Mutating a nanobody against a Wallemia Pru domain protein

The target is a Pru domain-containing protein from Wallemia, or one domain of it: MSLVVLRAGRGFRVGESQRVEFMPDKGQIEVDVQDGLARFCWRTRATASLEEELMLFPHDSKLERVHEEPTGRTFKLTFESSQAVHFFYLQSERSDVYKDKLVDTVNAIINDPENAASLPKLPTEASIRENSAQPQSMETD

The starting nanobody, numbered sequentially along its chain, is: QLQLVESGGGLVQAGGSMRLSCAASRNLVFPWIGWHRQAPGKQRELVAKIIGGRIKYADSVKGRFTISRDNTKNTVYLQMNSLKVEDTAVYYCAAVTRETYRLYWGQGTQVTVSS

Backbone model:
């Protein structure tokens, strides 16, 4: 059972530029614990296709806000041992409810997966209306 | 591209022993590496894992199975002692790398324990 389920789109860096382009596809972030590791997934909502599945390690991976994006709904998953960056844009109407709580919750799961089930739960998406408005692109540093 | 290849499976009598090997195609540090098994018609289950420097076992195999690895040979082992008929399954090696953060699976090796 997923500990986090949250509607979100994905963004991708354009080449080696500072530009990130967001896909129009509706998806969701799913985070659970598998085999003592945080498992961070992104799945399309139309077809339920699992498009990303990352096994994350304590003190290596973290989720953080993308402060350059003015709505506060953009997050990136970064790694100490890799230059890979995964961008996500929240598609829930009440994204302000999640902004700091999402970061804290996901990072707590990553850094202490054995105790993840005892964390305060995020509000379910069933009580939150869809908000699929998102930028087509943004610039990052 | 990481490839994992299991070997060492076969037929063994109940009470017997068997050692499985999982050879990795690359010399990588695996923050997670372990063994799963899947009996016919059953869900795949974890058997043993090494996560960081810690070893954990499923309760059903604790005391009978031992996981180890030899980083110089890029190989992880599963020593299975006191085998039971219920240990019959396809055994899969699995690993995660820091390069991709993906879970890689071997093709599996059959273990059959006869009474």
């Amino acid at each position: 059972m997923s500990l986090v389920v949250l509607r979100a789109g994905r963004g991708f860096r354009v080449g080696e530029s500072q530009r990130v382009e967001f896909m129009p596809d509706k998806g969701q972030i799913e985070v659970d614990v598998q085999d003592g590791l945080a498992r961070f997934c992104w799945r399309t909502r139309a077809t339920a296709s699992l498009e990303e599945e990352l096994m994350l390690f304590p003190h290596d991976s973290k989720l953080e806000r993308v402060h350059e994006e003015p709505t506060g709904r953009t997050f990136k998953l970064t790694f100490e041992s890799s230059q890979a960056v995964h961008f996500f844009y929240l598609q829930s109407e009440r994204s302000d409810v999640y902004k700091d709580k999402l970061v804290d919750t996901v990072n707590a799961i990553i850094n202490d997966p054995e105790n993840a089930a005892s964390l305060p739960k995020l509000p379910t998406e069933a009580s939150i209306r869809e908000n699929s408005a998102q930028p087509q692109s943004m610039e990052t540093d | 591209q990481l490839q994992l290849v299991e070997s060492g499976g076969g037929l063994v009598q109940a009470g017997g022993s068997m050692r499985l090997s999982c050879a990795a195609s690359r010399n990588l540090v695996f923050p997670w590496i372990g063994w799963h098994r899947q009996a016919p018609g059953k869900q795949r289950e974890l058997v043993a894992k090494i996560i960081g420097g810690r070893i954990k076992y499923a309760d059903s195999v604790k005391g009978r199975f031992t996981i180890s690895r030899d980083n110089t040979k890029n190989t992880v082992y599963l020593q299975m002692n006191s085998l039971k008929v219920e240990d019959t399954a396809v055994y899969y090696c699995a690993a995660v790398t820091r390069e991709t953060y993906r879970l890689y699976w071997g093709q599996g090796t059959q273990v059959t324990v006869s009474s």

All structures and binding effects here are predictions drawn from modelled interfaces, not measurements.

The first step takes the starting nanobody as the template, the best design so far. Its Ile51, in CDR2, rests against target Leu37. The binder is modified through Ile51Val, and its predicted affinity falls. No reliable binding pose emerges. Valine is one carbon smaller and probably covers the leucine less well.

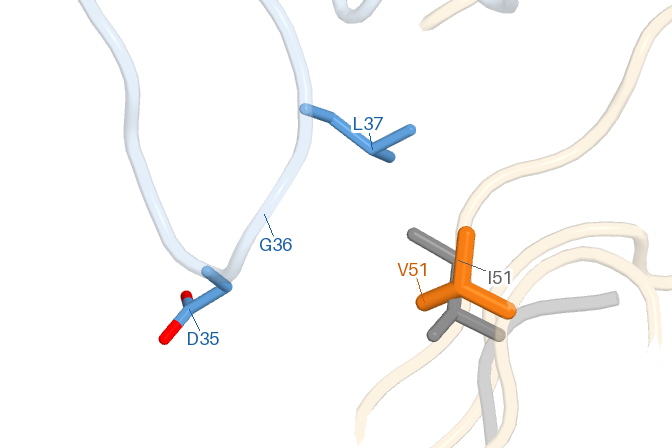
Ile51Val beside target Asp35, Gly36 and Leu37, with the old side chain gray, the new one orange and the target's residues blue. Throughout, dashed lines are the polar contacts of just the one model drawn; the description keeps to bonds found in a majority of the models.

The next step combines Val29Ile in CDR1 with Arg98Trp and Tyr101Arg in CDR3. Val29 has no lasting contact, Arg98 forms a salt bridge with target Asp60, and Tyr101 lies against target Leu54, Phe57 and Phe79 while hydrogen bonding to Met55, Asp60 and Ser81. The predicted effect on binding, judged against the template, is a large reduction. The variant cannot be placed with confidence. Losing the salt bridge may contribute, but the mutations cannot be judged separately.

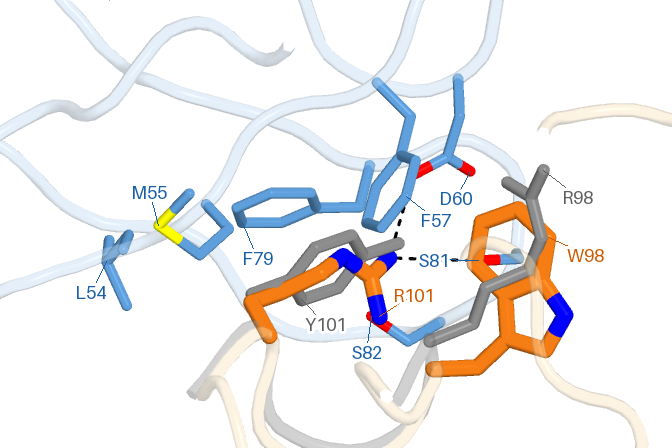
Tyr101Arg and Arg98Trp near target Met55, Phe57, Asp60 and Ser81.

Leu103His changes a CDR3 residue that grazes target Gln34 and Met55. Built from the template, this variant is the weaker predicted binder. Its pose is uncertain; a rigid, polar ring may suit the methionine less well than leucine does.

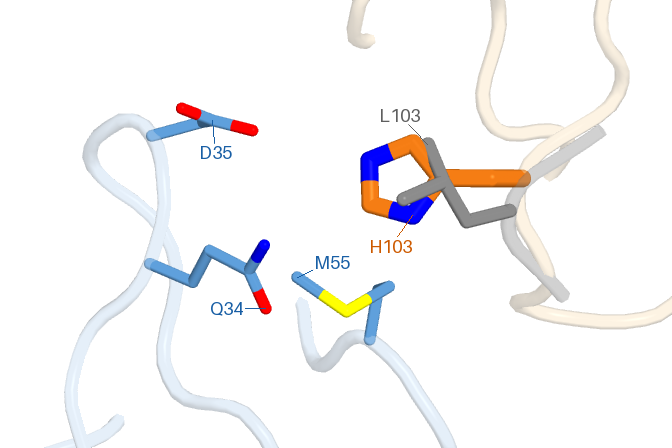
Leu103His near target Gln34, Asp35 and Met55.

Tyr101Asn removes the CDR3 ring that touches target Leu54, Phe57 and Phe79, along with its hydrogen bonds to Asp60 and Ser81. With this mutation, predicted affinity rises sharply, and the variant becomes the template. Asn101 keeps the Phe79 contact and the backbone-to-backbone hydrogen bond with target Met55, and its side chain now bonds to that backbone too. Binder Trp32 also gains contact with target Phe57. A short amide that satisfies the target's strand edge appears to fit better than a bulky ring.

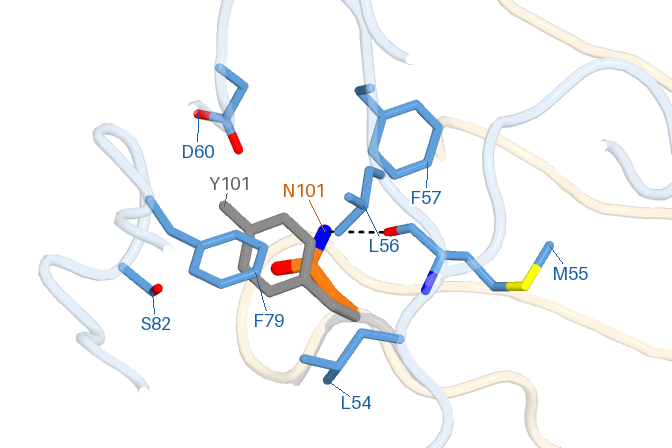
Tyr101Asn among target Leu54, Met55, Phe57, Asp60 and Phe79.

Ile33Val shortens a CDR1 residue with no regular partner on the target. Its computed effect on binding is neutral, and the template stands. Valine makes no lasting contact either, which may explain the indifference.

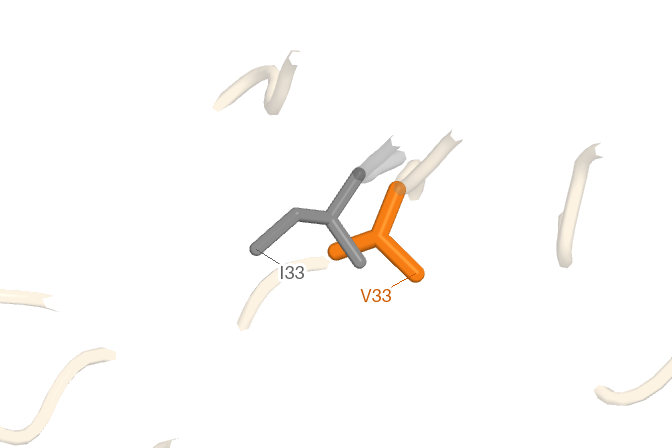
Ile33Val, with no target residue close enough to draw.

Asn101Gly deletes the side chain that bonds to the backbone of target Met55 and touches Phe79. The variant is predicted to bind far more weakly than the template and finds no dependable pose. Glycine could still pair through its backbone, so the likely costs are the missing amide and a looser loop.

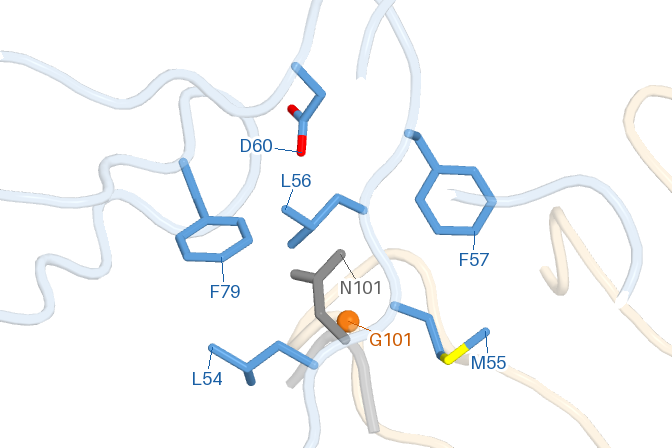
Asn101Gly laid onto the template's pose, near target Met55, Phe57 and Phe79.

In CDR1, Trp32 covers target Asp35, Leu37 and Phe57 and hydrogen bonds to the Asp35 backbone. The binder is modified through Trp32Met, and its modelled affinity falls steeply. No convincing complex results. Methionine is hydrophobic, but its flexible chain presumably cannot replace a broad, flat ring.

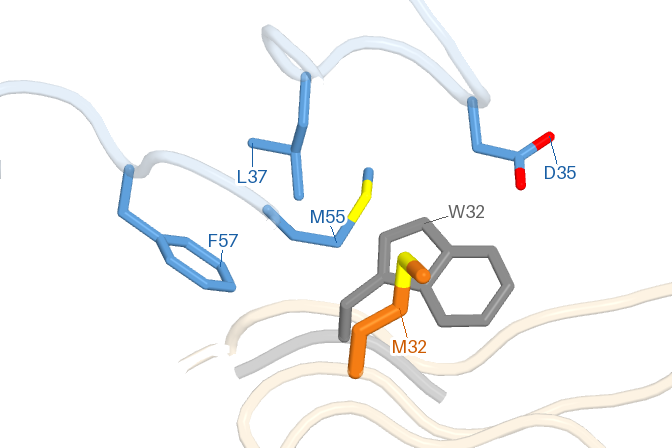
Trp32Met near target Asp35, Leu37, Met55 and Phe57.

Leu28Ala trims a CDR1 residue that makes no sustained contact. Judged against the template, its predicted effect is neutral, and it is not carried forward from this step. Alanine likewise stays out of the interface.

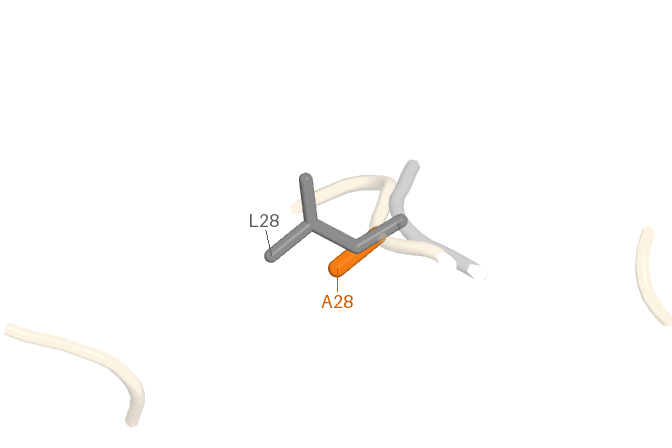
Leu28Ala, with no target residue within drawing range.

Trp32Phe puts a smaller aromatic ring where tryptophan meets target Asp35, Leu37 and Phe57. The variant is expected to bind neither more strongly nor more weakly, so the template is unchanged. Phenylalanine touches the same residues without the hydrogen bond, suggesting that aromatic packing matters more here than that bond.

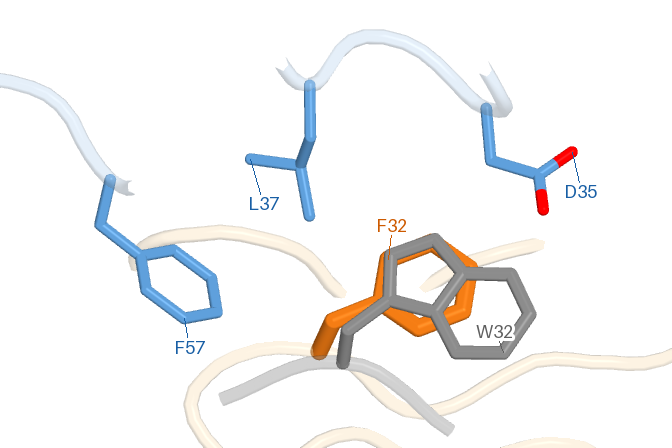
Trp32Phe beside target Asp35, Leu37 and Phe57.

The template's Arg98 pairs with target Asp60 and leans on Phe57 and Ser81. When Arg98Pro is introduced, predicted affinity drops a long way, and the pose is no longer well defined. Proline removes the charge and restricts the CDR3 backbone, and either change could be responsible.

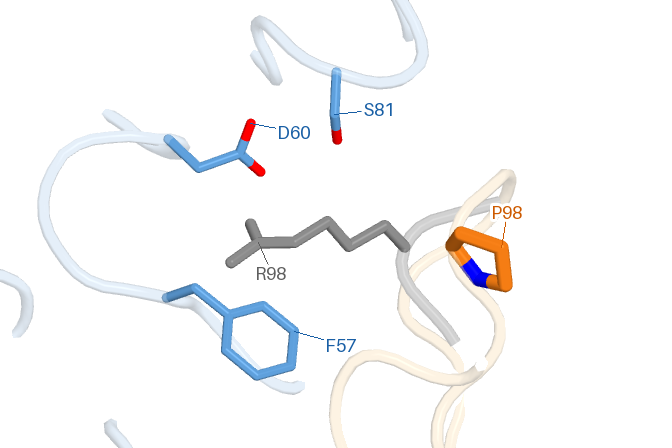
Arg98Pro near target Phe57, Asp60 and Ser81.

Asn101Asp turns the amide bonded to the backbone of target Met55 into a carboxylate of similar shape. The effect on computed binding is a large reduction, with no trustworthy pose. Aspartate's side chain cannot donate a hydrogen bond, and its charge is probably unwelcome near target Phe79 and Asp60.

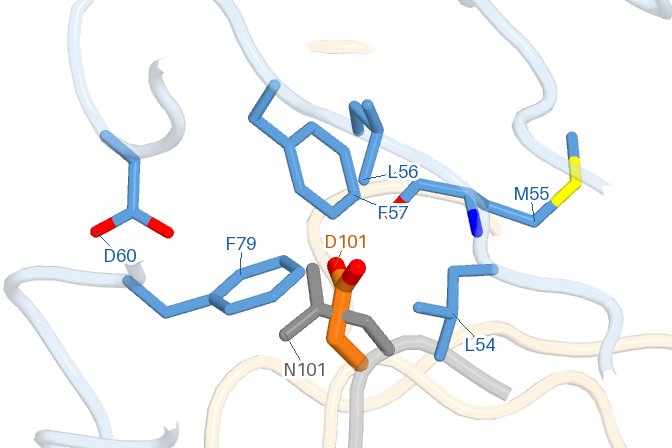
Asn101Asp laid onto the template's pose, near target Met55, Asp60 and Phe79.

Lys49Arg, Asn101Leu and Leu103Ser enter together. Lys49, in CDR2, bonds to the backbone of target Asp35 and Asn101 to that of Met55, while Leu103 brushes target Gln34 and Met55. This variant is by far the weaker predicted binder, and its placement is unresolved. Losing the amide would fit the earlier steps, although the other mutations may share the blame.

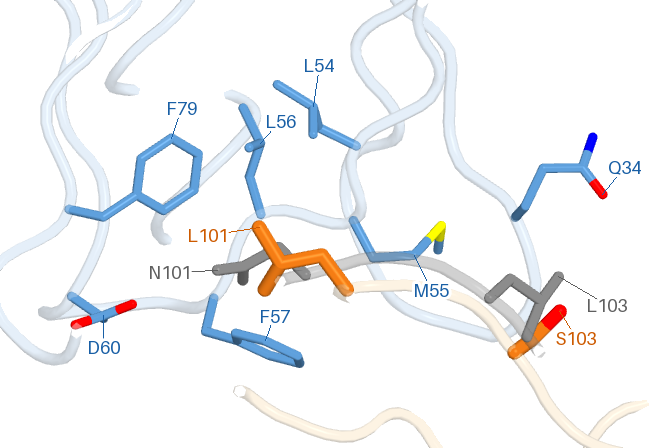
Asn101Leu and Leu103Ser near target Gln34, Met55, Phe57 and Phe79.

Pro31Phe, Trp32His and Leu103Tyr replace the CDR1 proline on target Phe57, the ring over target Asp35, Leu37 and Phe57, and the leucine skirting target Gln34 and Met55. So modified, the binder loses predicted affinity. Phe31 has no persistent contact and His32 keeps only Phe57, whereas Tyr103 bonds to target Asp35 and rests on Met55. The lost CDR1 packing plausibly outweighs anything the tyrosine adds.

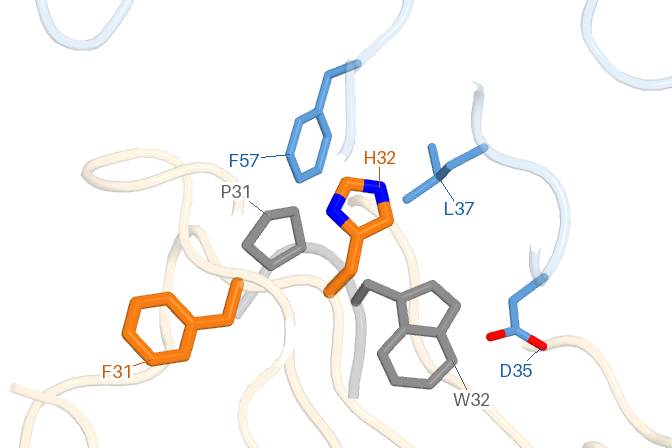
Trp32His and Pro31Phe near target Asp35, Leu37 and Phe57.

Trp32Phe returns, accompanied by Lys56Ser in CDR2 and Thr97Leu in CDR3. Of the residues replaced, only Trp32 consistently touches the target in this template, at Asp35, Leu37 and Phe57. The predicted effect on binding is an improvement, and all three mutations pass into the template. Phe32 preserves the packing, while Ser56 and Leu97 make no regular contact. Elsewhere, binder framework residue Leu46 reaches target Asp35, and binder Arg98 leaves target Phe57. Since Trp32Phe alone is neutral, the gain seems to need at least one companion, but the contacts do not show which.

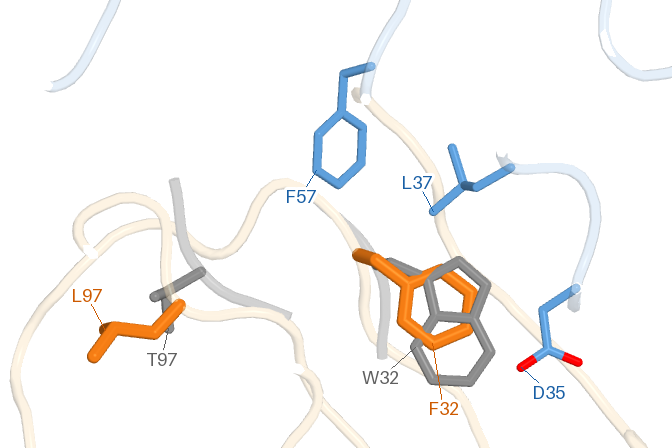
Trp32Phe and Thr97Leu with target Asp35, Leu37 and Phe57.

Leu28Ala is now built from this template, where Leu28 still lies outside the interface. The variant is the stronger predicted binder and becomes the template. Ala28 has no steady partner either, so its contacts do not explain the gain. An indirect effect on CDR1 shape, dependent on the intervening mutations, is possible.

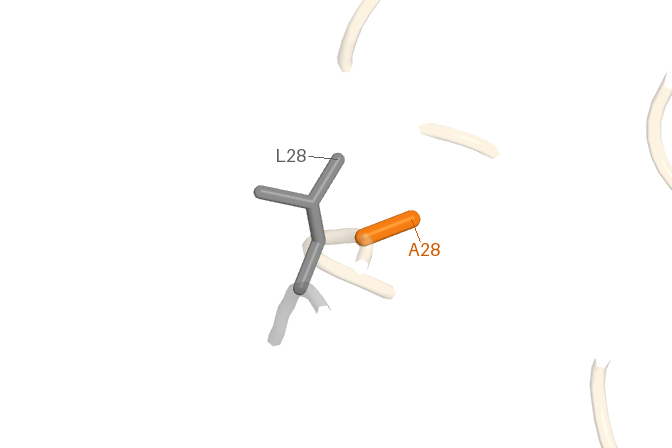
Leu28Ala, with no target residue near enough to show.

Binder Ile51 now lies against both Leu37 and Phe57 of the target. With Ile51Ser, predicted affinity falls greatly. The nanobody adopts a different pose, in which Ser51 hydrogen bonds to target Glu51. Together with the valine result, this suggests that the original pose depends on sufficient hydrophobic bulk here.

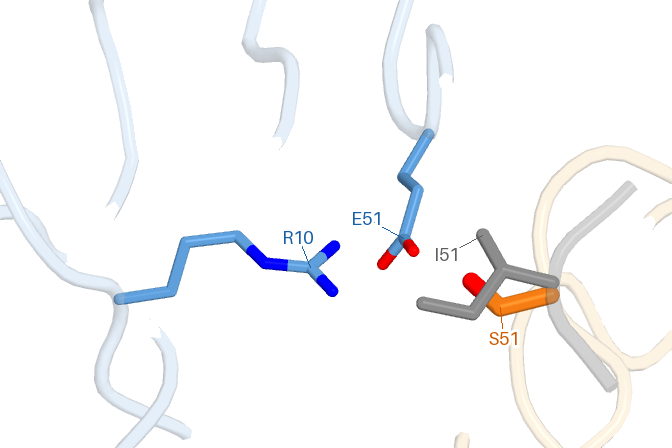
Ile51Ser near target Arg10 and Glu51, with the template laid onto the variant's pose.

Leu103Gln replaces a leucine that now sits against target Met55. Its effect on modelled binding, judged against the template, is neutral, and leucine stays. Gln103 hydrogen bonds to target Gln34 instead, apparently an even trade for the lost packing.

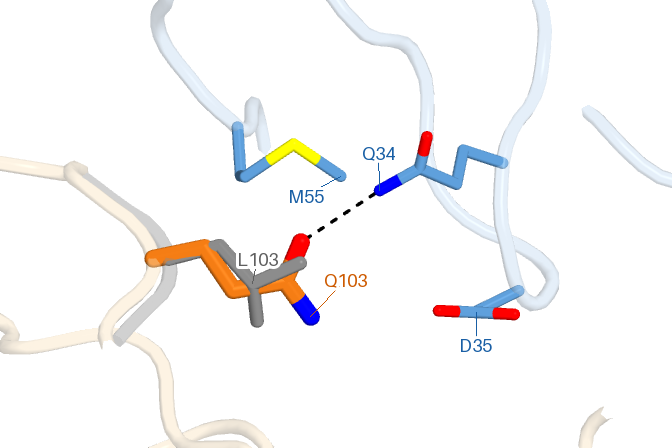
Leu103Gln beside target Gln34, Asp35 and Met55.

The best design carries Leu28Ala, Trp32Phe, Lys56Ser, Thr97Leu and Tyr101Asn. Its interface is modelled with confidence, and it is predicted to bind far better than the starting nanobody: QLQLVESGGGLVQAGGSMRLSCAASRNAVFPFIGWHRQAPGKQRELVAKIIGGRISYADSVKGRFTISRDNTKNTVYLQMNSLKVEDTAVYYCAAVLRETNRLYWGQGTQVTVSS

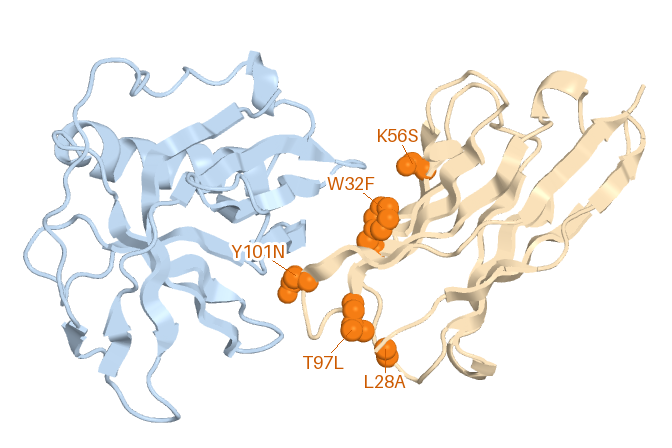
The final complex, with the target pale blue, the binder pale orange and side chains that differ from the start as orange spheres.

The predictions favor a binder that covers the target's hydrophobic Leu37, Met55 and Phe57 and satisfies the polar groups around them. In the binder, position 101 does best with asparagine, whose neutral amide bonds to the target's backbone at Met55. Position 32 calls for phenylalanine or tryptophan and position 51 for isoleucine, with Pro31 and Val96 extending the packing. Binder Arg98 and Arg102 form salt bridges with target Asp60 and Glu52 respectively, while binder His36, Leu46 and Lys49 engage target Asp35, though among these only Arg98 is tested alone. Position 103 accepts leucine or glutamine.

The predictions disfavor glycine or aspartate at binder position 101, methionine at 32, smaller side chains at 51, proline at 98 and histidine at 103. They also favor retrying neutral mutations outside the interface, such as Leu28Ala, once the template has changed.